Client: The target is a FeoA domain-containing protein from Vibrio, or possibly one domain of it.

Target sequence: MSTVQPGQHYTVDKYTKEMSLDFRHRLMAMGMIPGSTFQVIRKAPLGDPIEIEVKGFLLSLRKKELSLLNISPRKL

Starting nanobody: QVQLQESGGGLVQAGGSLRLSCAASGRIDSRYAMGWFRQAPGKEREFVAAVNLRNGYGYNADSVKGRFTISRDNAKNTVSLQMNSLKPEDTAVYYCAANRRVLTEDDKYTYWGQGTQVTVSS

Computed backbone of the complex, before any changes:
């Protein structure tokens, strides 16, 4: 799911095999790991980058970087 | 530039406890998370625990949930991992890591310590 909506919550389902080891470790250190949830805060005017919040961190990710994760909408 | 130094590893019997510490030198502030990874022989390095340096929120991998507790001391630039109820499966080299919360390709370095051995005998 590469199209995300500001304000919505998502669950990280898994990392893709294309993800670099360094990027995976950085996501893990920020709490963005399989099973965790995050909220999309905003998208820049051109739709890229995307700002999210996870475990109290505000992270900026490009669409390309976000596409390295399999995510699904969070059920309340 | 950030340098990390682990301490507190060693040999302990199953069911025992150890406390690991990681001291950071250089400029680390609220923009960082610090945490622990581990690697056993023949296995991939795996996430153990990390703490958000802005708000102190800590989180653990499922495999250590309820047994390990991460904490920080921002005044000393240290992070500690209290490891209780240790099992032989926890045997590994434990690495301290630090990275910034802003994740772009230009800022993708994770700083690593050299590792400290934890061995849990049965």
């Amino acid at each position: 799911m590469s199209t995300v909506q500001p304000g919505q919550h998502y669950t990280v389902d898994k990392y893709t095999k294309e993800m670099s080891l360094d990027f995976r470790h950085r996501l893990m250190a920020m709490g963005m790991i399989p099973g965790s949830t995050f909220q999309v805060i905003r998208k820049a005017p051109l739709g890229d980058p995307i700002e999210i919040e996870v475990k109290g961190f505000l992270l900026s990710l490009r669409k390309k970087e976000l596409s390295l994760l399999n995510i699904s909408p969070r059920k309340l | 530039q950030v340098q990390l130094q682990e301490s507190g590893g060693g040999l302990v019997q199953a069911g025992g406890s150890l406390r690991l510490s990681c001291a950071a030198s250089g400029r680390i502030d609220s923009r960082y998370a610090m945490g622990w990874f581990r690697q056993a022989p023949g296995k991939e390095r795996e996430f153990v625990a990390a703490v958000n340096l802005r708000n102190g929120y800590g989180y653990n991998a499922d495999s250590v949930k309820g047994r390990f507790t991460i904490s920080r001391d921002n005044a000393k630039n240290t992070v500690s991992l209290q490891m209780n109820s240790l099992k032989p499966e926890d045997t590994a080299v434990y690495y301290c890591a630090a990275n910034r919360r802003v994740l772009t390709e230009d800022d993708k370095y994770t700083y690593w310590g050299q590792g400290t051995q934890v061995t849990v005998s049965s």

Where is the site?

Consultant: The nanobody covers a target helix bearing His25, Arg26, Ala29 and Met30, and a strand bearing Phe57 and Leu59. Numbering runs sequentially along each chain, with no antibody scheme. Every structure, gain, loss and neutral result here is computed, not measured. Each design modifies the best so far, the parent sequence.

Client: I'll begin with A33S+D107N+Y109K. Ala33 in CDR1 rests on target Met30 and Phe57. In CDR3, Asp107 forms a salt bridge with target Arg26, which Tyr109 grazes.

Consultant: Predicted binding is reduced, and no reliable pose emerges. Removing a negative charge and adding a positive one near Arg26 may be costly, but the substitutions can't be separated.

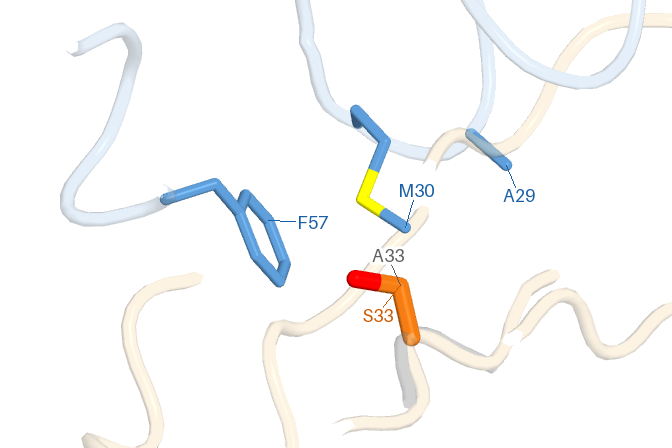
A33S overlaid on the parent pose near target Ala29, Met30 and Phe57, with the old side chain gray, the new one orange and target residues blue. Throughout, dashed lines are the polar contacts of just the one model drawn; the text goes by what most predictions agree on, which may be fewer bonds.

Client: What about A33P+K108E? It changes the same alanine, plus CDR3's Lys108, which lies against target Arg26.

Consultant: The pair is expected to hurt, and placement is uncertain. Proline might distort CDR1, though the glutamate could equally be responsible.

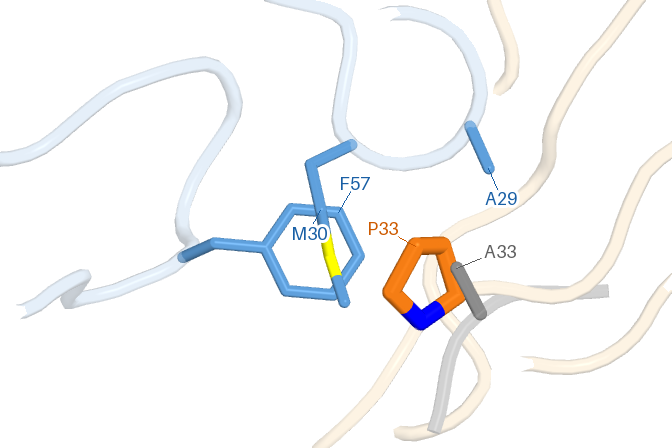
A33P overlaid on the parent pose, with target Ala29, Met30 and Phe57.

Client: Tyr57 in CDR2 leans on target Lys55. What does Y57H do?

Consultant: It is disfavored by the calculation, with no dependable pose. Perhaps the smaller ring covers the lysine's hydrocarbon stem less well.

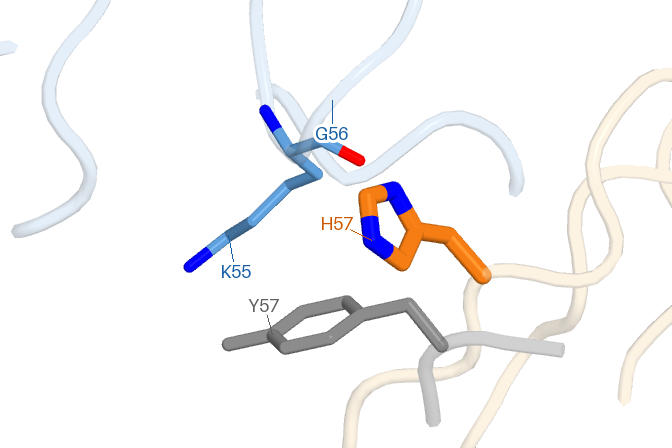
Y57H beside target Lys55 and Gly56.

Client: And Y59G? This CDR2 tyrosine lies over target Ala29, Met30 and Gly31, hydrogen-bonding to the backbone of Ala29 and Gly31.

Consultant: That is predicted to impair binding. The geometry is unresolved, but glycine has no side chain to supply those contacts, which likely matters.

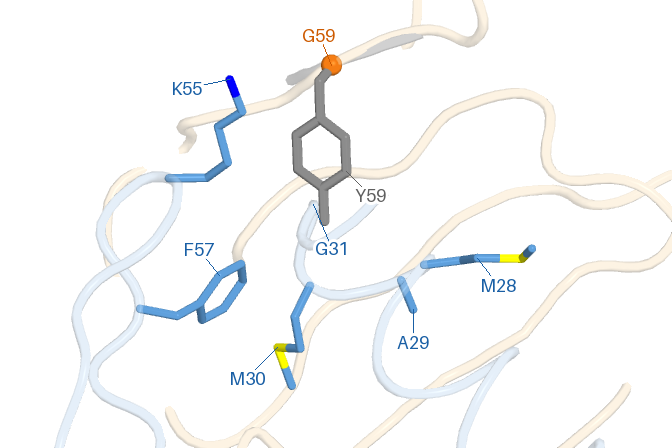
Y59G placed on the parent pose, with target Met28 through Gly31, Lys55 and Phe57.

Client: How does Y57W fare, replacing the ring against target Lys55 with a larger one?

Consultant: The modelled interaction gets weaker, with no trustworthy pose. Since histidine also falls short, aromaticity alone seems insufficient; tyrosine's shape or hydroxyl may count.

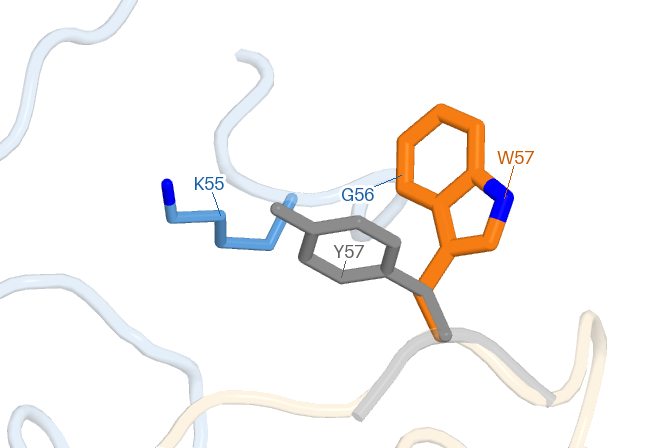
Y57W superimposed on the parent pose near target Lys55 and Gly56.

Client: Y57R+Y59F+L103F changes both those tyrosines and CDR3's Leu103, which touches target Arg26 and Leu59.

Consultant: This design is expected to hurt, and its contacts can't be read reliably. Phenylalanine lacks the hydroxyl that binder Tyr59 offers the target backbone, one possible cause among several.

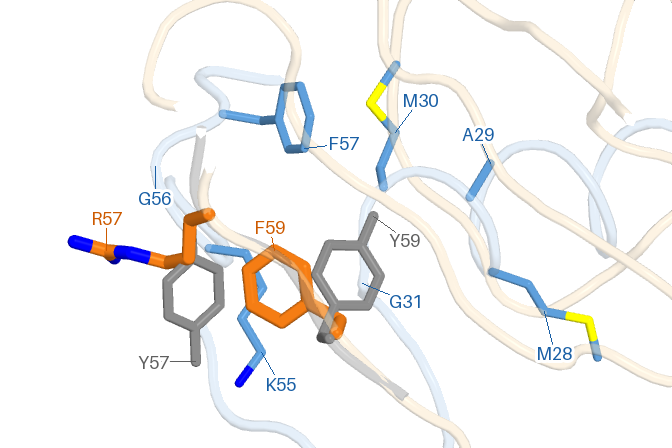
Y59F and Y57R on the parent pose, with target Met28 through Gly31 and Lys55 through Phe57.

Client: What of Y59T, swapping that backbone-bonding tyrosine for another hydroxyl bearer?

Consultant: Predicted binding is reduced, without a convincing pose. Threonine is probably too short to reach the same backbone atoms. The starting nanobody remains the parent sequence.

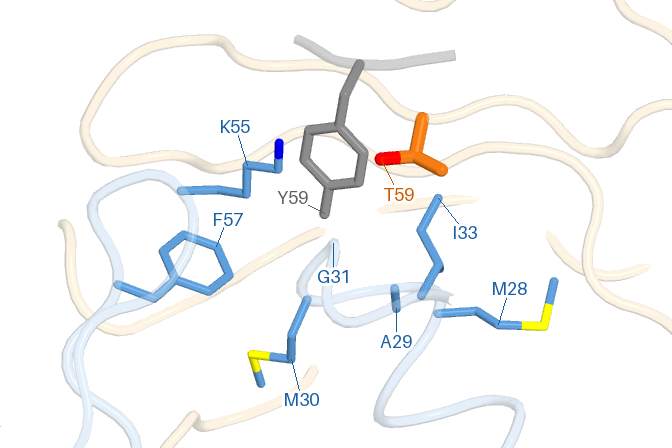
Y59T with target Met28 through Gly31, Ile33, Lys55 and Phe57.

Client: Asn99 in CDR3 touches target Arg26 and hydrogen-bonds to its backbone. What happens with N99F?

Consultant: Predicted binding is improved, making this the parent sequence. The ring lies across target His25, Arg26 and Ala29, and that broader coverage of the helix plausibly outweighs the lost hydrogen bond. Elsewhere, binder Glu105 gains a bond to the target backbone at Ser20, while binder Asn52 and Arg101 lose theirs at Lys55 and Leu58.

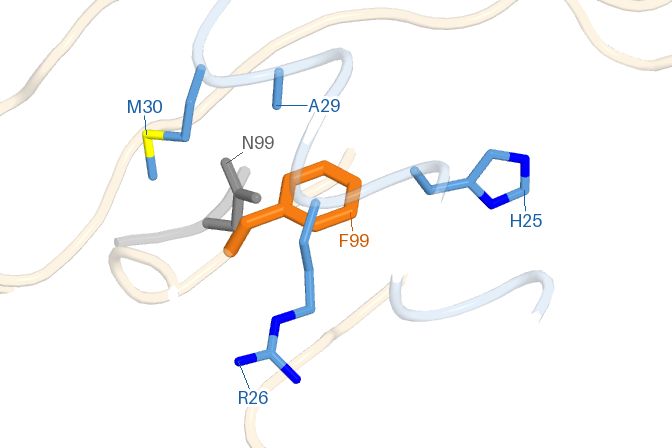
N99F among target His25, Arg26, Ala29 and Met30.

Client: Consider A50Y+T110V. Ala50 in CDR2 meets target Ala29, and Thr110 in CDR3 now only brushes target Asp22 and Arg26.

Consultant: The calculation disfavors it and gives no clear placement. Tyrosine may be too bulky beside Ala29, although valine's effect isn't separable.

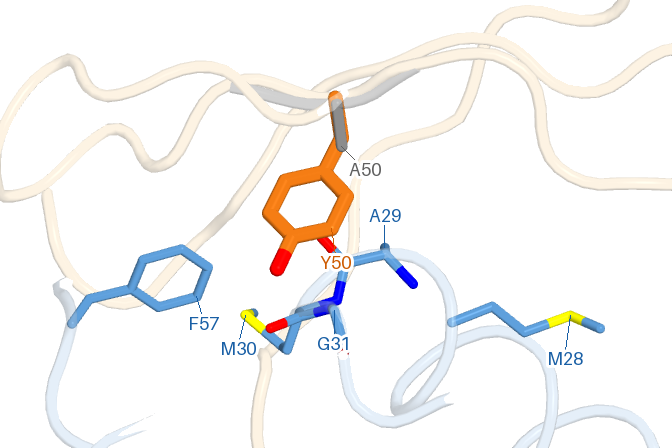
A50Y overlaid on the parent pose, with target Met28 through Gly31 and Phe57.

Client: And R101W+T104Y+T110N, all in CDR3? Arg101 skims target Met30 and Leu58, Thr104's backbone bonds to target Arg26, and Thr110 has those same light contacts.

Consultant: Predicted binding is essentially unchanged, so the parent sequence stays. Trp101 covers target Met30, Leu58 and Leu59, Tyr104 adds contact with target Arg62, and Asn110 meets target Arg26. However, binder Glu105 loses its hold on target Ser20 and Phe23, possibly cancelling the gains.

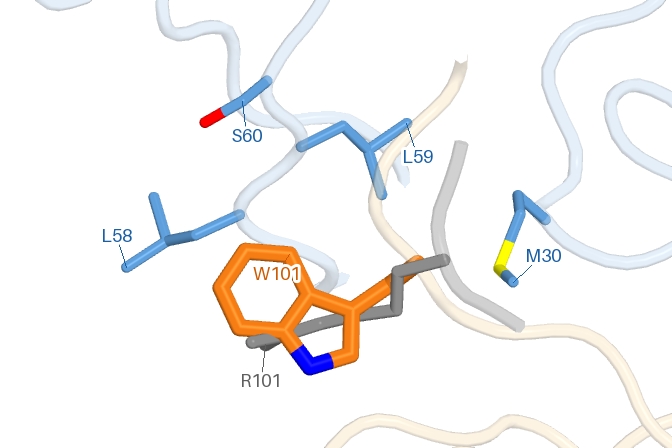
R101W near target Met30, Leu58, Leu59 and Ser60.

Client: A33V+T104S+T110S alters the same two threonines, along with binder Ala33, currently against target Met30.

Consultant: The modelled interaction gets stronger, and all three substitutions carry forward. Val33 spans target Ala29, Met30 and Phe57. Ser104 keeps the backbone bond and adds a hydrogen bond to target Arg62, while Ser110 bonds to target Asp22 and Arg26. Fuller hydrophobic packing and better-placed hydroxyls may both contribute.

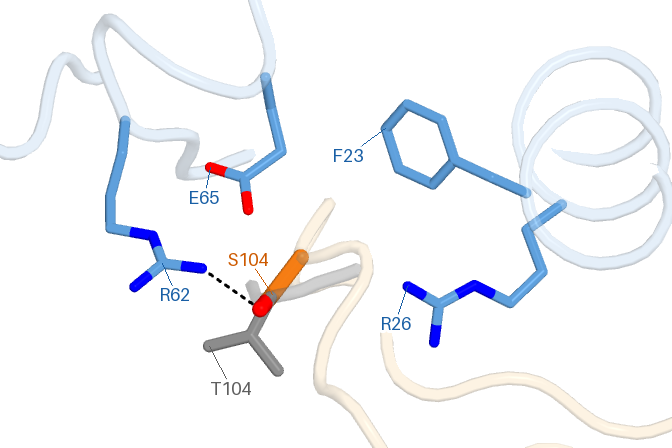
T104S with target Phe23, Arg26, Arg62 and Glu65.

Client: What about N52P+R101L+L103W? Asn52 in CDR2 touches target Phe57. Arg101 now bonds to target Leu58's backbone and touches Leu59. Leu103 nestles among target Phe23, Leu27, Met30 and Leu59, pairing backbones with Ser60.

Consultant: The calculation is about neutral, and the design isn't kept. Pro52 still touches target Phe57. Leu101 meets target Met30, Phe57 and Leu59 and pairs with Ser60, but Trp103 lies outside the hydrophobic patch, against target Pro49, Ser60 and Arg62. Binder Val33 and Tyr59 also lose some packing, so gains and losses may balance.

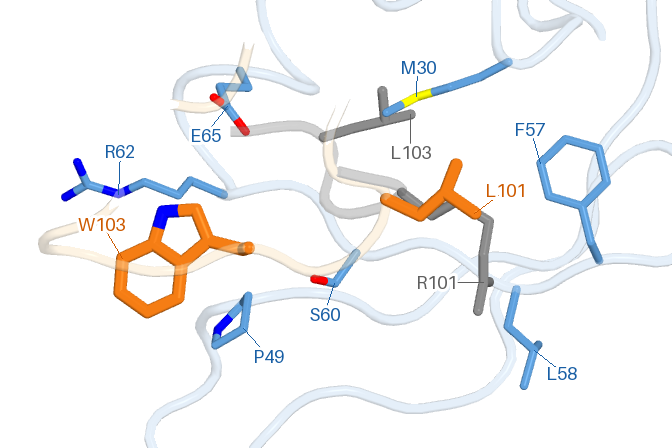
L103W and R101L, with the old binder laid onto the new pose, near target Met30, Pro49, Phe57, Ser60 and Arg62.

Client: Then Y57Q+F99Y? Binder Tyr57 rests on target Lys55, and binder Phe99 on target Arg26 and Ala29.

Consultant: Together they are predicted to impair binding. Gln57 makes only glancing contact with target Lys55 through Phe57, while Tyr99 still covers the helix. Binder Tyr59 loses its bonds to the backbone of target Met28 and Ala29. A looser CDR2 may be the cause, though neither substitution is isolated.

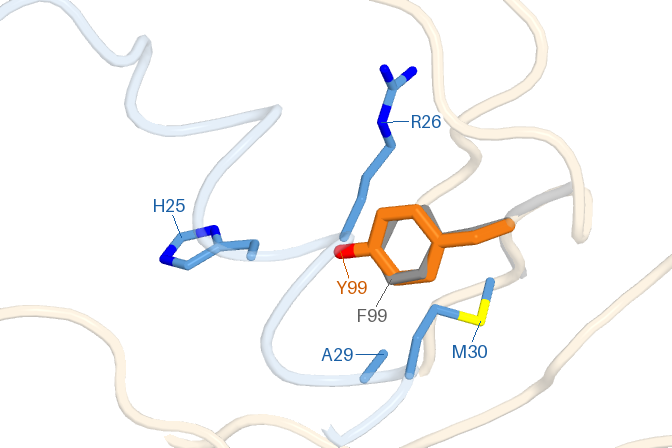
F99Y beside target His25, Arg26, Ala29 and Met30.

Client: F99N+S104T restores two starting residues, replacing the ring on the target helix and the serine bonded to target Arg26 and Arg62.

Consultant: Predicted binding is sharply reduced, with no credible pose, so the parent sequence stands. The earlier N99F result suggests that losing the ring matters, and threonine may add to the cost.

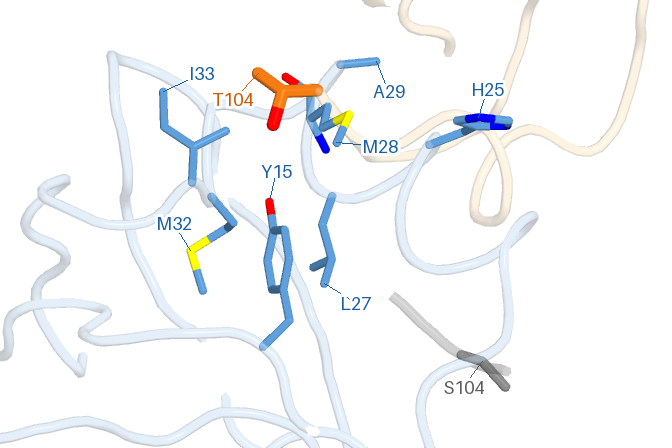
S104T, with the variant laid onto the parent pose, shown with target Tyr15, His25, Leu27, Met28, Ala29, Met32 and Ile33.

Client: How about Y59R+R101T? Tyr59 now bonds to the target backbone from Met28 to Gly31 and also touches Lys55 and Phe57. Arg101 contacts target Leu58 and Leu59.

Consultant: This design is favored by the calculation and becomes the parent sequence. Arg59 retains bonds to the backbone of target Met28 and Ala29, probably because, unlike glycine or threonine, it offers a donor at long reach. Thr101 sits against target Met30 and Leu59 and pairs backbones with Ser60. Binder Leu103 loses some packing, and either substitution could drive the net gain.

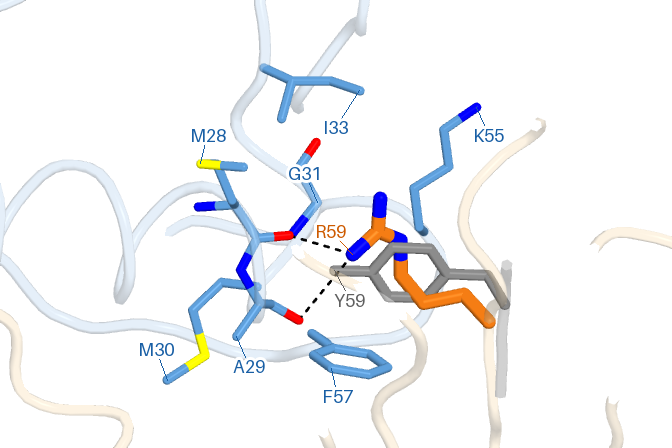
Y59R with target Met28 through Gly31, Ile33, Lys55 and Phe57.

Client: And N52D+Y109D? Binder Asn52 lies against target Phe57, while binder Tyr109 has no consistent target contact.

Consultant: The pair is expected to help, and both are kept. Asp52 stays on target Phe57 and adds a hydrogen bond to Leu58's backbone, while binder Arg54 gains contact with that leucine. Asp109 only grazes target Arg26, so contacts say little about its role, though its charge may suit that arginine.

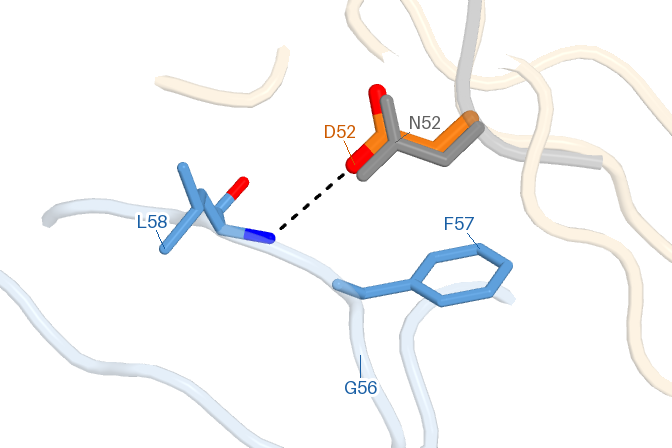
N52D beside target Gly56, Phe57 and Leu58.

Client: Which design is best overall?

Consultant: That one, carrying A33V+N52D+Y59R+N99F+R101T+T104S+Y109D+T110S. Its predicted binding is greatly improved over the start, and its interface is modelled with confidence.

Final sequence: QVQLQESGGGLVQAGGSLRLSCAASGRIDSRYVMGWFRQAPGKEREFVAAVDLRNGYGRNADSVKGRFTISRDNAKNTVSLQMNSLKPEDTAVYYCAAFRTVLSEDDKDSYWGQGTQVTVSS

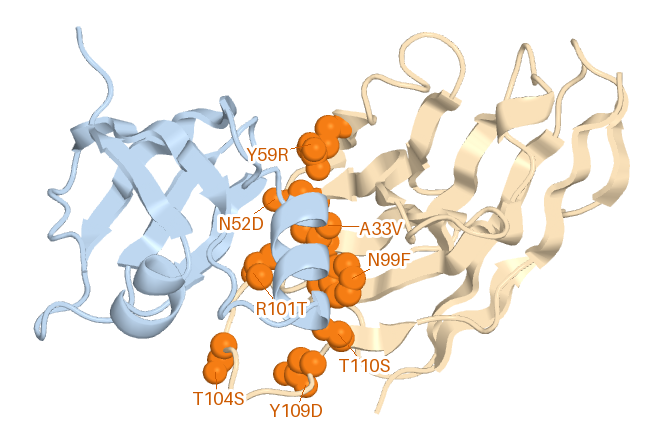
The whole final complex, with the target pale blue, the binder pale orange and side chains that differ from the start as orange spheres.

Client: So what does this target want from a binder?

Consultant: The predictions favor hydrophobic cover for the target helix, most clearly from binder Phe99, with Val33 beside it. Framework Phe37, Phe47 and Trp112 also line that helix, though no design varies them.

Along the target strand, they favor binder Thr101 and Leu103 pairing with Ser60's backbone, and binder Asp52 bonding to Leu58's. Binder position 59 appears to need a long hydrogen-bond donor, tyrosine or arginine, and position 57 does best as tyrosine. Serines at binder positions 104 and 110 suit the charged target residues Arg62, Arg26 and Asp22. Many of these preferences rest on combined substitutions.

The predictions argue against short side chains at binder position 59, replacing Tyr57, or giving up the ring at 99. More tentatively, they disfavor bulk at 50, serine or proline at 33, and making CDR3 more positive near target Arg26.